Q: What surface does the binder cover on this target, a DUF3293 domain-containing protein from Lewinellaceae?

The target sequence is: MPPPHPDQSMKAPDEKLAQAYRNAVYVVNGYELKIDEPHPDFDAWLSRRGHRYYLILTAFNPYSTPLPEPVNEARHHTLIELLDRRGMPYVAAAGSDPEGGWPEERGVCLLDPSPEAGCAIGRLYQQHAIVVGRRGESPDLVWL

The starting 64-residue minibinder is: MKKVKTLEEIVKAIKNNKKISEEEKEIYLEMINEIIKSGNPELLKLSEEKGPYGALIKLLKRLV

Predicted structure:
């Protein structure tokens, strides 16, 4: 099932936020991904496991509002429990600012998720955007 | 914040909503079930505006 199409994305809330998301480094299972950049080693990893689509999201900092670490960790744990209970394949992920303007956010990379599930989970955790991609293509943003 | 509808009313509103997919309904209902099963006071405190339960309340207001 393909992830949400970028053309179905809402509009980013403001350009500074959009730029921060585009500048971020998304680490997935040790692979570094960037919006609009190829990721051949990650593609190979996806191929070996038989996955075509991926979707990166976090439960940290709803609407980019910083929360205390224990609150963010509790949110992350409920996300992990939800994914485990539903049997949704995922690996660890994180987003970070290479310039250090905001702290690293823990998250997950869903593997071959339904588009509806990815968007629903992102909205449930009050996120501005999710990162979506297809093996062999560069990652892109879907604004929620 | 306005008082939250009873949990039973929330479940009915989700199940009967025609604007969200069956998969979205399943995800929201599973989260509600986790809150019920947990009995955890910290999850109840996190359920307000900053936790997953608070997000569900906001979604229900949009769906109703």
């Amino acid at each position: 099932m393909p992830p949400p199409h970028p053309d179905q994305s809402m509009k980013a809330p403001d350009e500074k936020l959009a730029q921060a998301y585009r500048n971020a480094v998304y680490v997935v299972n040790g692979y570094e991904l960037k919006i609009d950049e190829p990721h051949p080693d990650f593609d190979a990893w996806l191929s070996r496991r038989g996955h075509r689509y991926y979707l990166i999201l976090t439960a940290f900092n709803p609407y980019s509002t910083p929360l205390p670490e224990p609150v963010n960790e509790a949110r992350h744990h409920t996300l992990i429990e939800l994914l485990d209970r539903r049997g949704m394949p995922y690996v660890a992920a994180a987003g970070s600012d290479p310039e250090g303007g905001w702290p690293e956010e823990r998250g997950v990379c869903l593997l071959d998720p339904s588009p509806e599930a990815g968007c629903a989970i992102g909205r449930l955790y009050q996120q501005h955007a999710i990162v979506v991609g297809r093996r062999g293509e560069s990652p892109d943003l879907v604004w929620l | 914040m306005k008082k939250v509808k009873t949990l039973e009313e929330i479940v009915k509103a989700i199940k009967n909503n025609k604007k969200i997919s069956e998969e979205e309904k399943e995800i929201y209902l599973e989260m509600i079930n986790e809150i019920i099963k947990s009995g955890n006071p910290e999850l109840l405190k996190l359920s307000e505006e900053k936790g997953p339960y608070g997000a569900l309340i906001k979604l229900l207001k949009r769906l109703v």

A: It is a patch of helices and neighbouring loops, with both nonpolar and charged side chains. Every structure and outcome here is a computed prediction, with no experiment behind it.

Q: Each round alters the working design, the best binder so far. What comes of the swaps I27L and E30I in helix 2, K50R in a loop and A55D in helix 3?

A: The starting binder has no reliable placement on the target, so its residues have no assignable contacts. This variant underperforms in silico and is also unplaced. No single swap can be blamed.

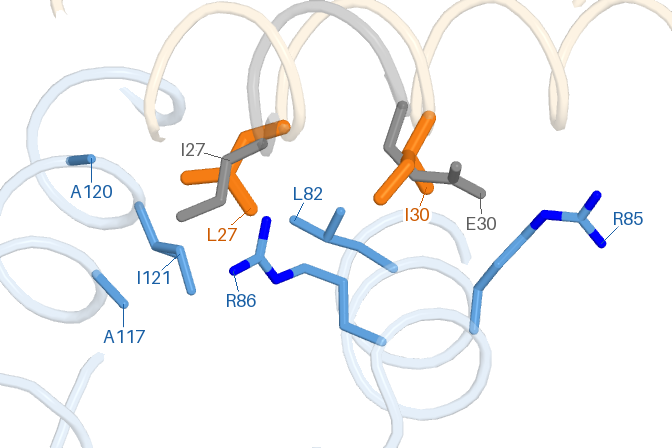
I27L and E30I with target L82, R86 and I121; old side chains are gray, new ones orange and target residues blue. In every panel, a dashed line is a polar contact in that particular model; the text goes by what most predictions agree on, which may be fewer bonds.

Q: What about E24Q, in helix 2?

A: Removing this charge is expected to reduce affinity, with no trustworthy contacts to say why.

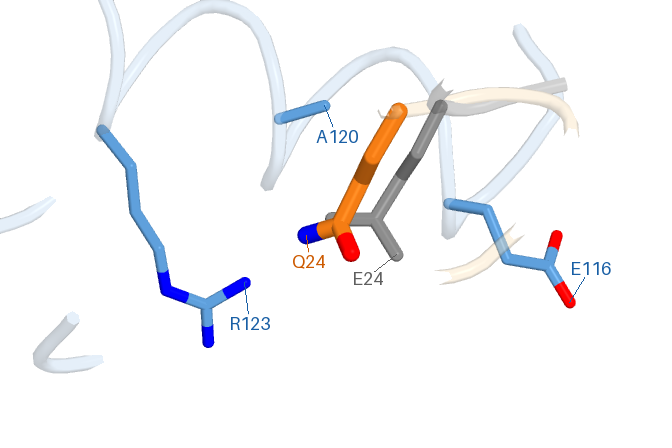
E24Q with target E116, A120 and R123.

Q: And E23L and E26Y in helix 2, with K50I and A55T?

A: Together they are predicted to destabilize the complex. The placement, and thus the cause, remains uncertain.

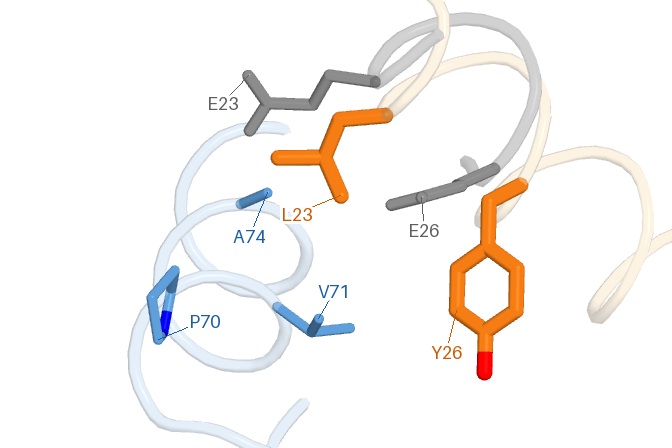
E23L and E26Y with target P70, V71 and A74, the old binder overlaid on the new pose.

Q: Y28L and E30F in helix 2, plus the loop swaps L43V and K50E?

A: They perform about like the start in silico and are not kept.

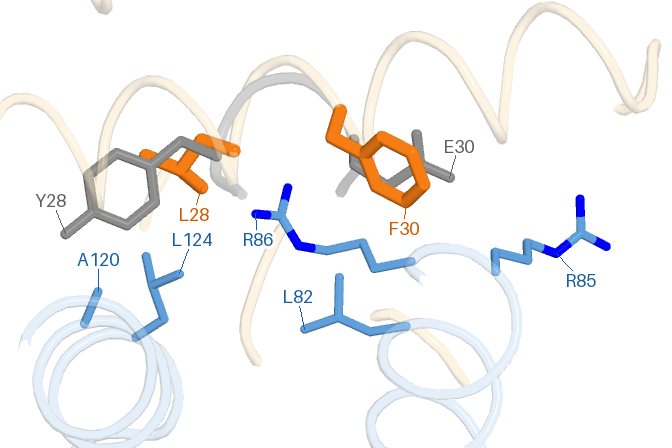
E30F and Y28L with target L82, R85 and L124.

Q: Does I20L, in a loop, matter?

A: Expected affinity hardly moves with this change in branching.

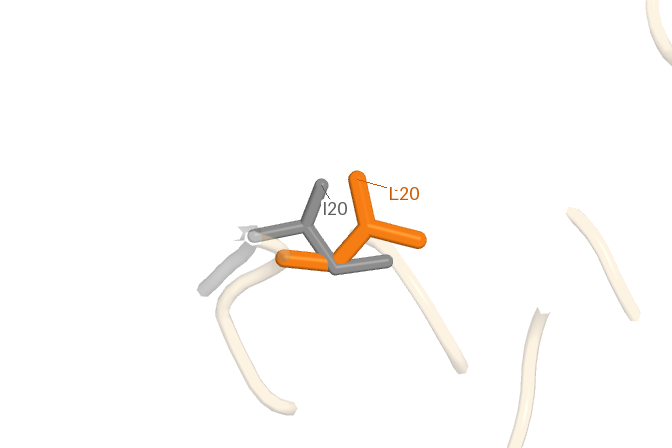
I20L, with no target residue close enough to draw.

Q: What if L43N makes that loop position polar?

A: Predicted stability stays level, and the binder still finds no definite seat.

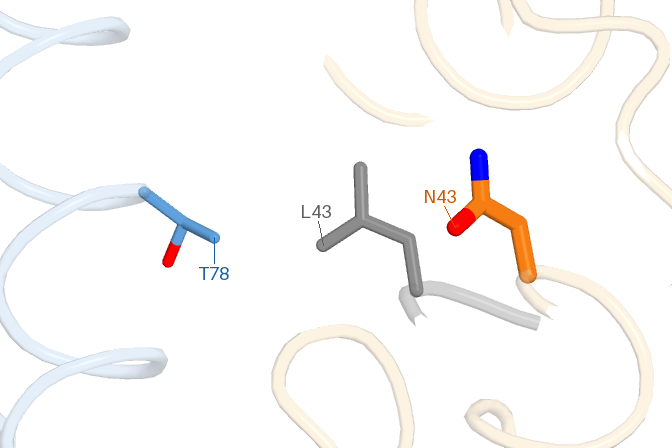
L43N with target T78.

Q: How about S21H in a loop, E23R and Y28W in helix 2, and L56W in helix 3?

A: This bulkier set underperforms in silico, without a dependable structure to explain it.

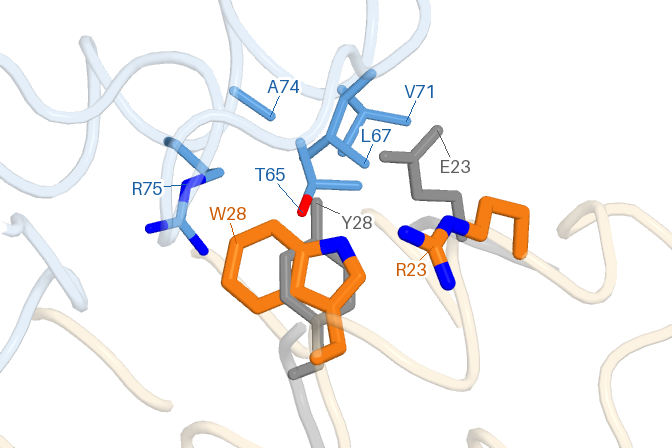
E23R and Y28W with target L67, V71 and R75, the old binder overlaid on the new pose.

Q: And an aromatic ring through E24Y?

A: It is predicted to destabilize the complex. Both replacements of E24 lose ground, so its negative charge may be useful, though no contact establishes that.

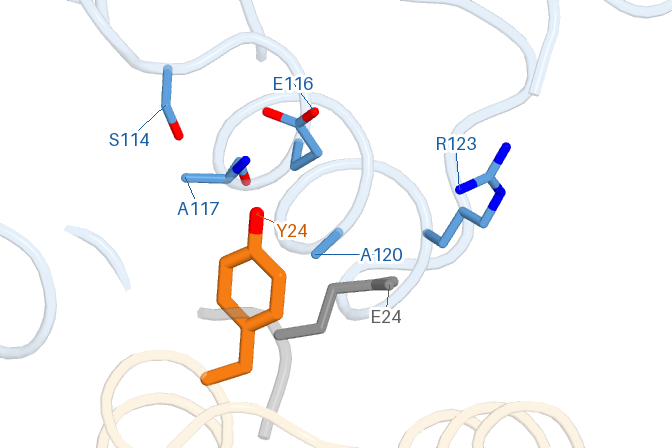
E24Y with target E116, A120 and R123.

Q: K50H by itself?

A: No appreciable change in affinity is expected.

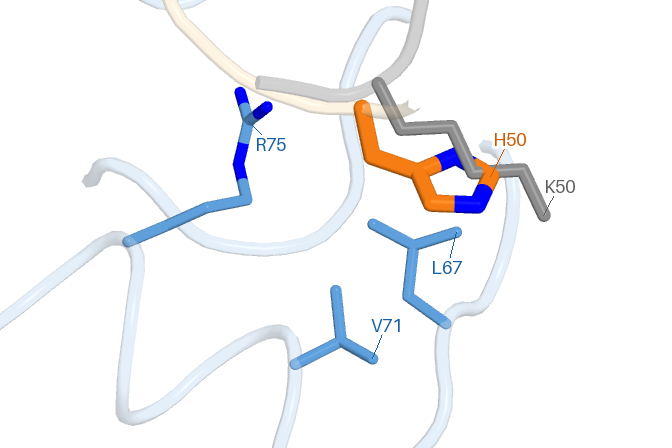
K50H with target L67, V71 and R75.

Q: And the conservative L56I?

A: It roughly ties in silico, so the start remains the working design.

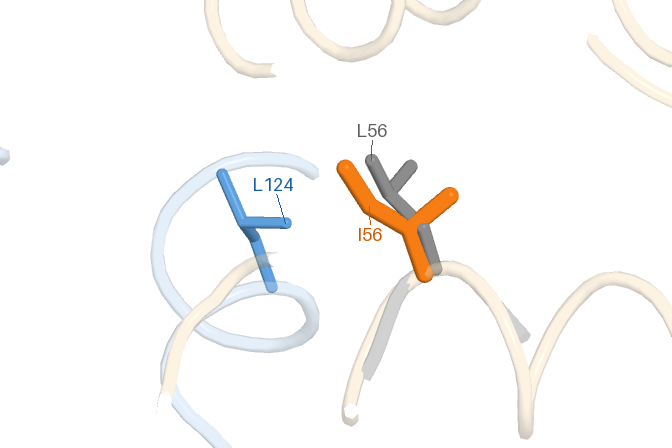
L56I with target L124.

Q: What does E34I do in helix 2?

A: E34 has no assignable partner. The swap is expected to enhance affinity and is carried forward. The binder now has a credible placement, with I34 against target E81, L82 and R85. Isoleucine probably suits the leucine and the hydrocarbon stems of its charged neighbours, whereas glutamate could be repelled by E81.

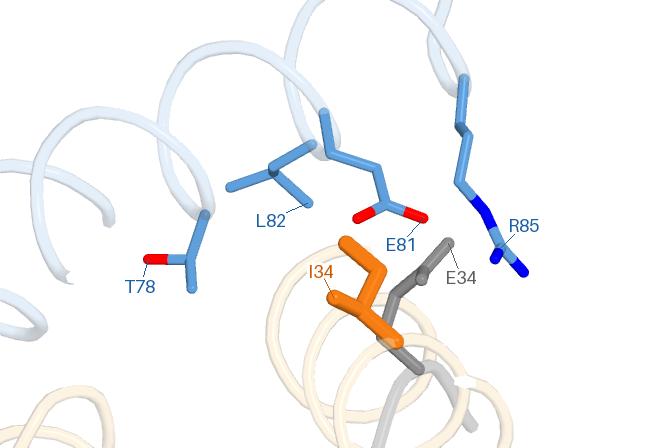
E34I with target T78, E81, L82 and R85.

Q: From there, what about E23D?

A: Binder E23 hydrogen-bonds to target S114 and lies near the similarly negative E116. Shortening it leaves predicted stability about the same, so E23 stays. Aspartate preserves both the bond and the possible repulsion, which may explain the tie, despite added contacts elsewhere with target E116 and R86.

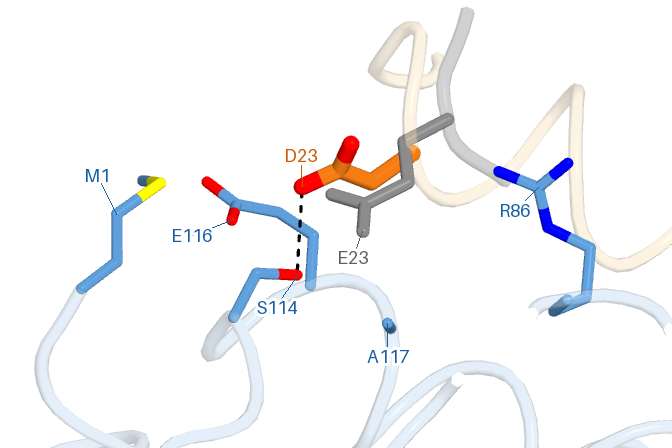
E23D with target S114 and E116.

Q: What if L56G removes a side chain altogether?

A: Binder L56 rests against target L124. The variant holds level in silico and is not adopted. Glycine makes no lasting contact, suggesting that the leucine's is dispensable.

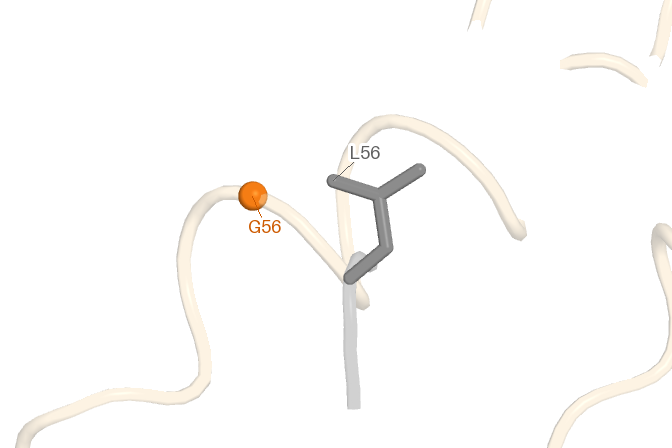
L56G, the old binder overlaid on the new pose, with no target residue close enough to draw.

Q: And I27K, in helix 2?

A: Binder I27 touches target R86, A117 and I121. The swap is predicted to destabilize the complex severely, and the binder loses its reliable placement. Lysine likely forces a charge into a largely nonpolar spot beside a positive arginine.

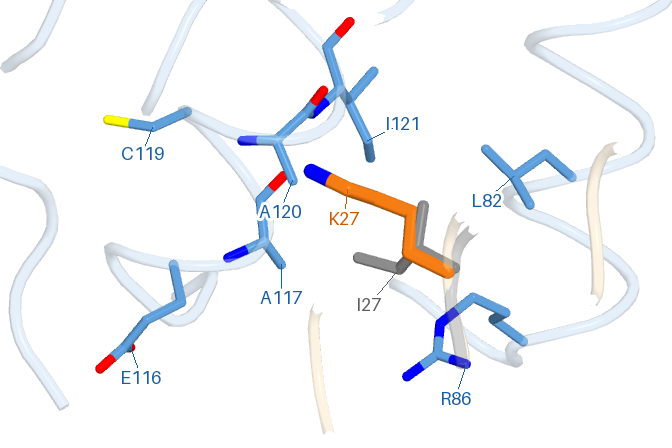
I27K with target R86, A117 and I121, the variant overlaid on the earlier pose.

Q: How does L59I fare in helix 3?

A: Binder L59 only grazes target R123. Isoleucine outperforms it in silico and joins the working design. It sits against target R123 and L124, perhaps because its branching fits better. Elsewhere, binder E42 and L43 meet target V71 and A74 respectively, although binder R62 approaches the similarly positive R123.

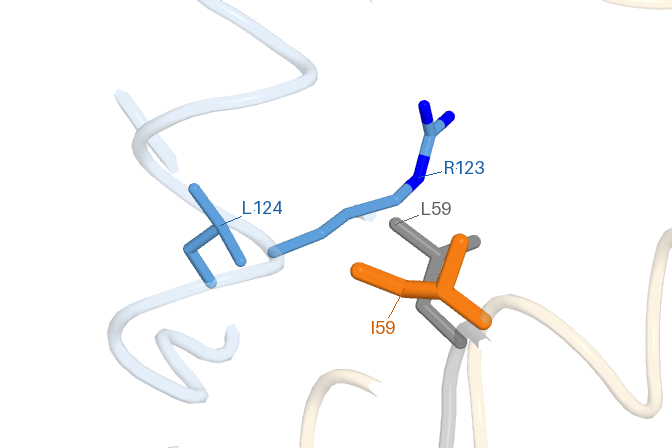
L59I with target R123 and L124, the old binder overlaid on the new pose.

Q: What about E30D?

A: Binder E30 lies against target L82 and R85. Expected affinity is essentially unchanged, and the swap is set aside. D30 still touches R85 and exchanges the L82 contact for a salt bridge with R86, plausibly an even trade. Binder E24 also reaches target A120.

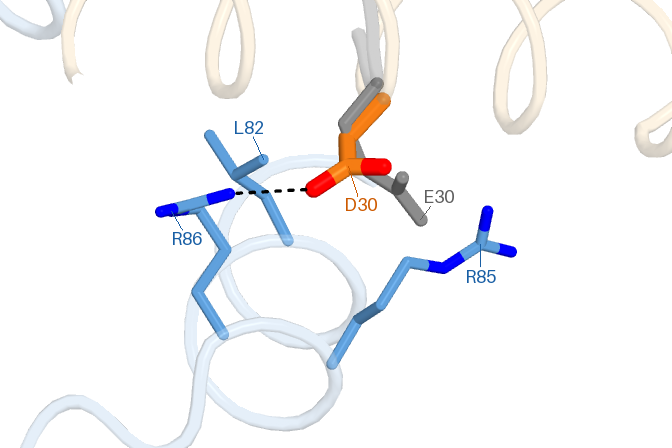
E30D with target L82, R85 and R86.

Q: And E30D combined with K50I, plus P52I and R62K in helix 3?

A: E30 starts as before. Binder K50 touches target P62 and T65, with a backbone hydrogen bond to R75. Binder P52 has no persistent partner, and R62 is near target R123. The combination is predicted to stabilize the complex, and all four swaps are kept.

D30 forms salt bridges with target R85 and R86. I50 retains the P62 contact and backbone bond, I52 nestles against target R75 and Y125, and K62 makes no lasting contact. Binder E26 gains target R86 and binder E49 gains Y63, while I27 loses R86, M31 loses T78 and E49 loses its backbone bond to Q126. New packing and reduced repulsion may both help, but no swap can take sole credit.

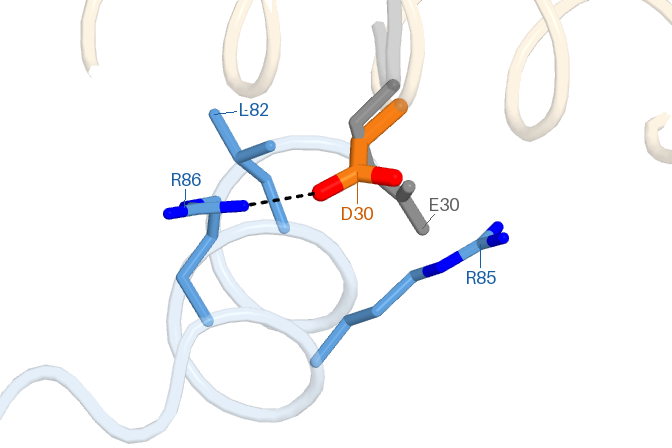
E30D in the combined variant, with target L82, R85 and R86.

Q: What happens with L60I, in helix 3?

A: L60 has no sustained contact with the target. The swap is expected to enhance affinity and is retained. I60 has none either, and binder D30 loses its contact and salt bridge with target R85, so the contacts do not explain the gain.

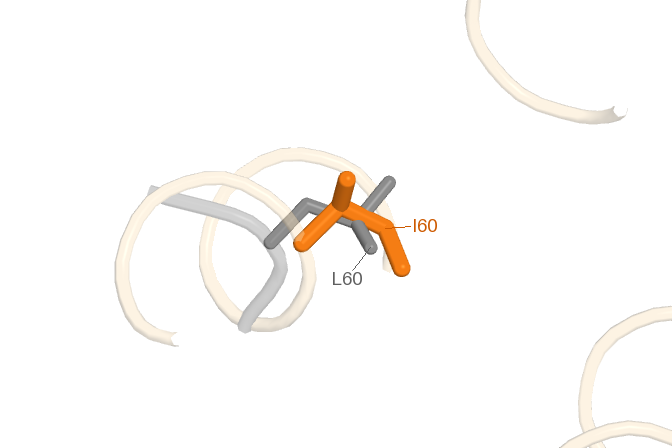
L60I, with no target residue close enough to draw.

Q: And L56F?

A: Binder L56 still leans on target L124. Phenylalanine underperforms in silico by a wide margin. It also touches L124, but binder Y28 loses that residue, E26 loses its packing against target R86, and E48 loses a backbone bond to Q126. Contacts gained with target E116, R86 and T78 apparently do not compensate. Since glycine and isoleucine are tolerated in earlier designs, the ring probably crowds its neighbours.

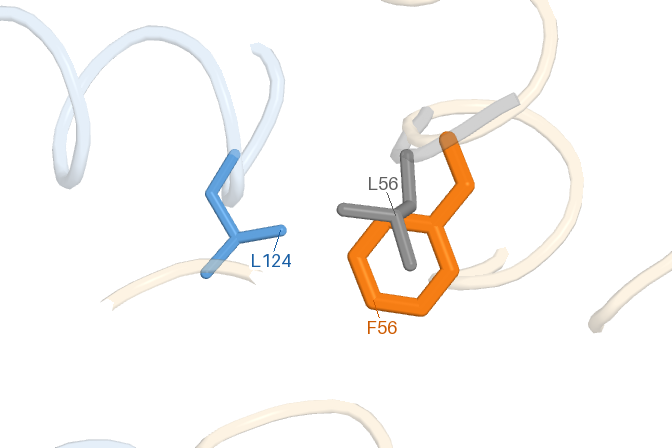
L56F with target L124.

Q: Which design is best overall?

A: The one carrying E30D, E34I, K50I, P52I, L59I, L60I and R62K. It far outperforms the start in silico and has a confidently modelled interface.

Its sequence is: MKKVKTLEEIVKAIKNNKKISEEEKEIYLDMINIIIKSGNPELLKLSEEIGIYGALIKIIKKLV

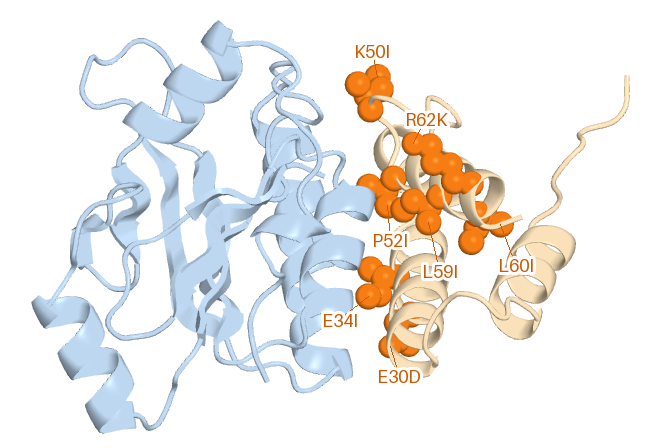
The final complex, with the target pale blue, the binder pale orange and side chains that differ from the start as orange spheres.

Q: So what does this target want from a binder?

A: The predictions favor a nonpolar core. From binder helix 2, I34 covers target T78, E81, L82 and R85, I27 meets A117, and Y28 and M31 converge on L124. From helix 3, isoleucine suits position 59, against target R123 and L124, and appears to suit position 52, against R75 and Y125. It is also favored at 60, for unclear reasons.

Around that core, the modelled complex pairs acidic binder residues 26 and 30 with target R86, while the loop before helix 3 makes backbone hydrogen bonds to R75 and Q126. The predictions argue most strongly against a positive charge at binder position 27 or a bulky aromatic at 56, and more tentatively against giving up the glutamate at 24.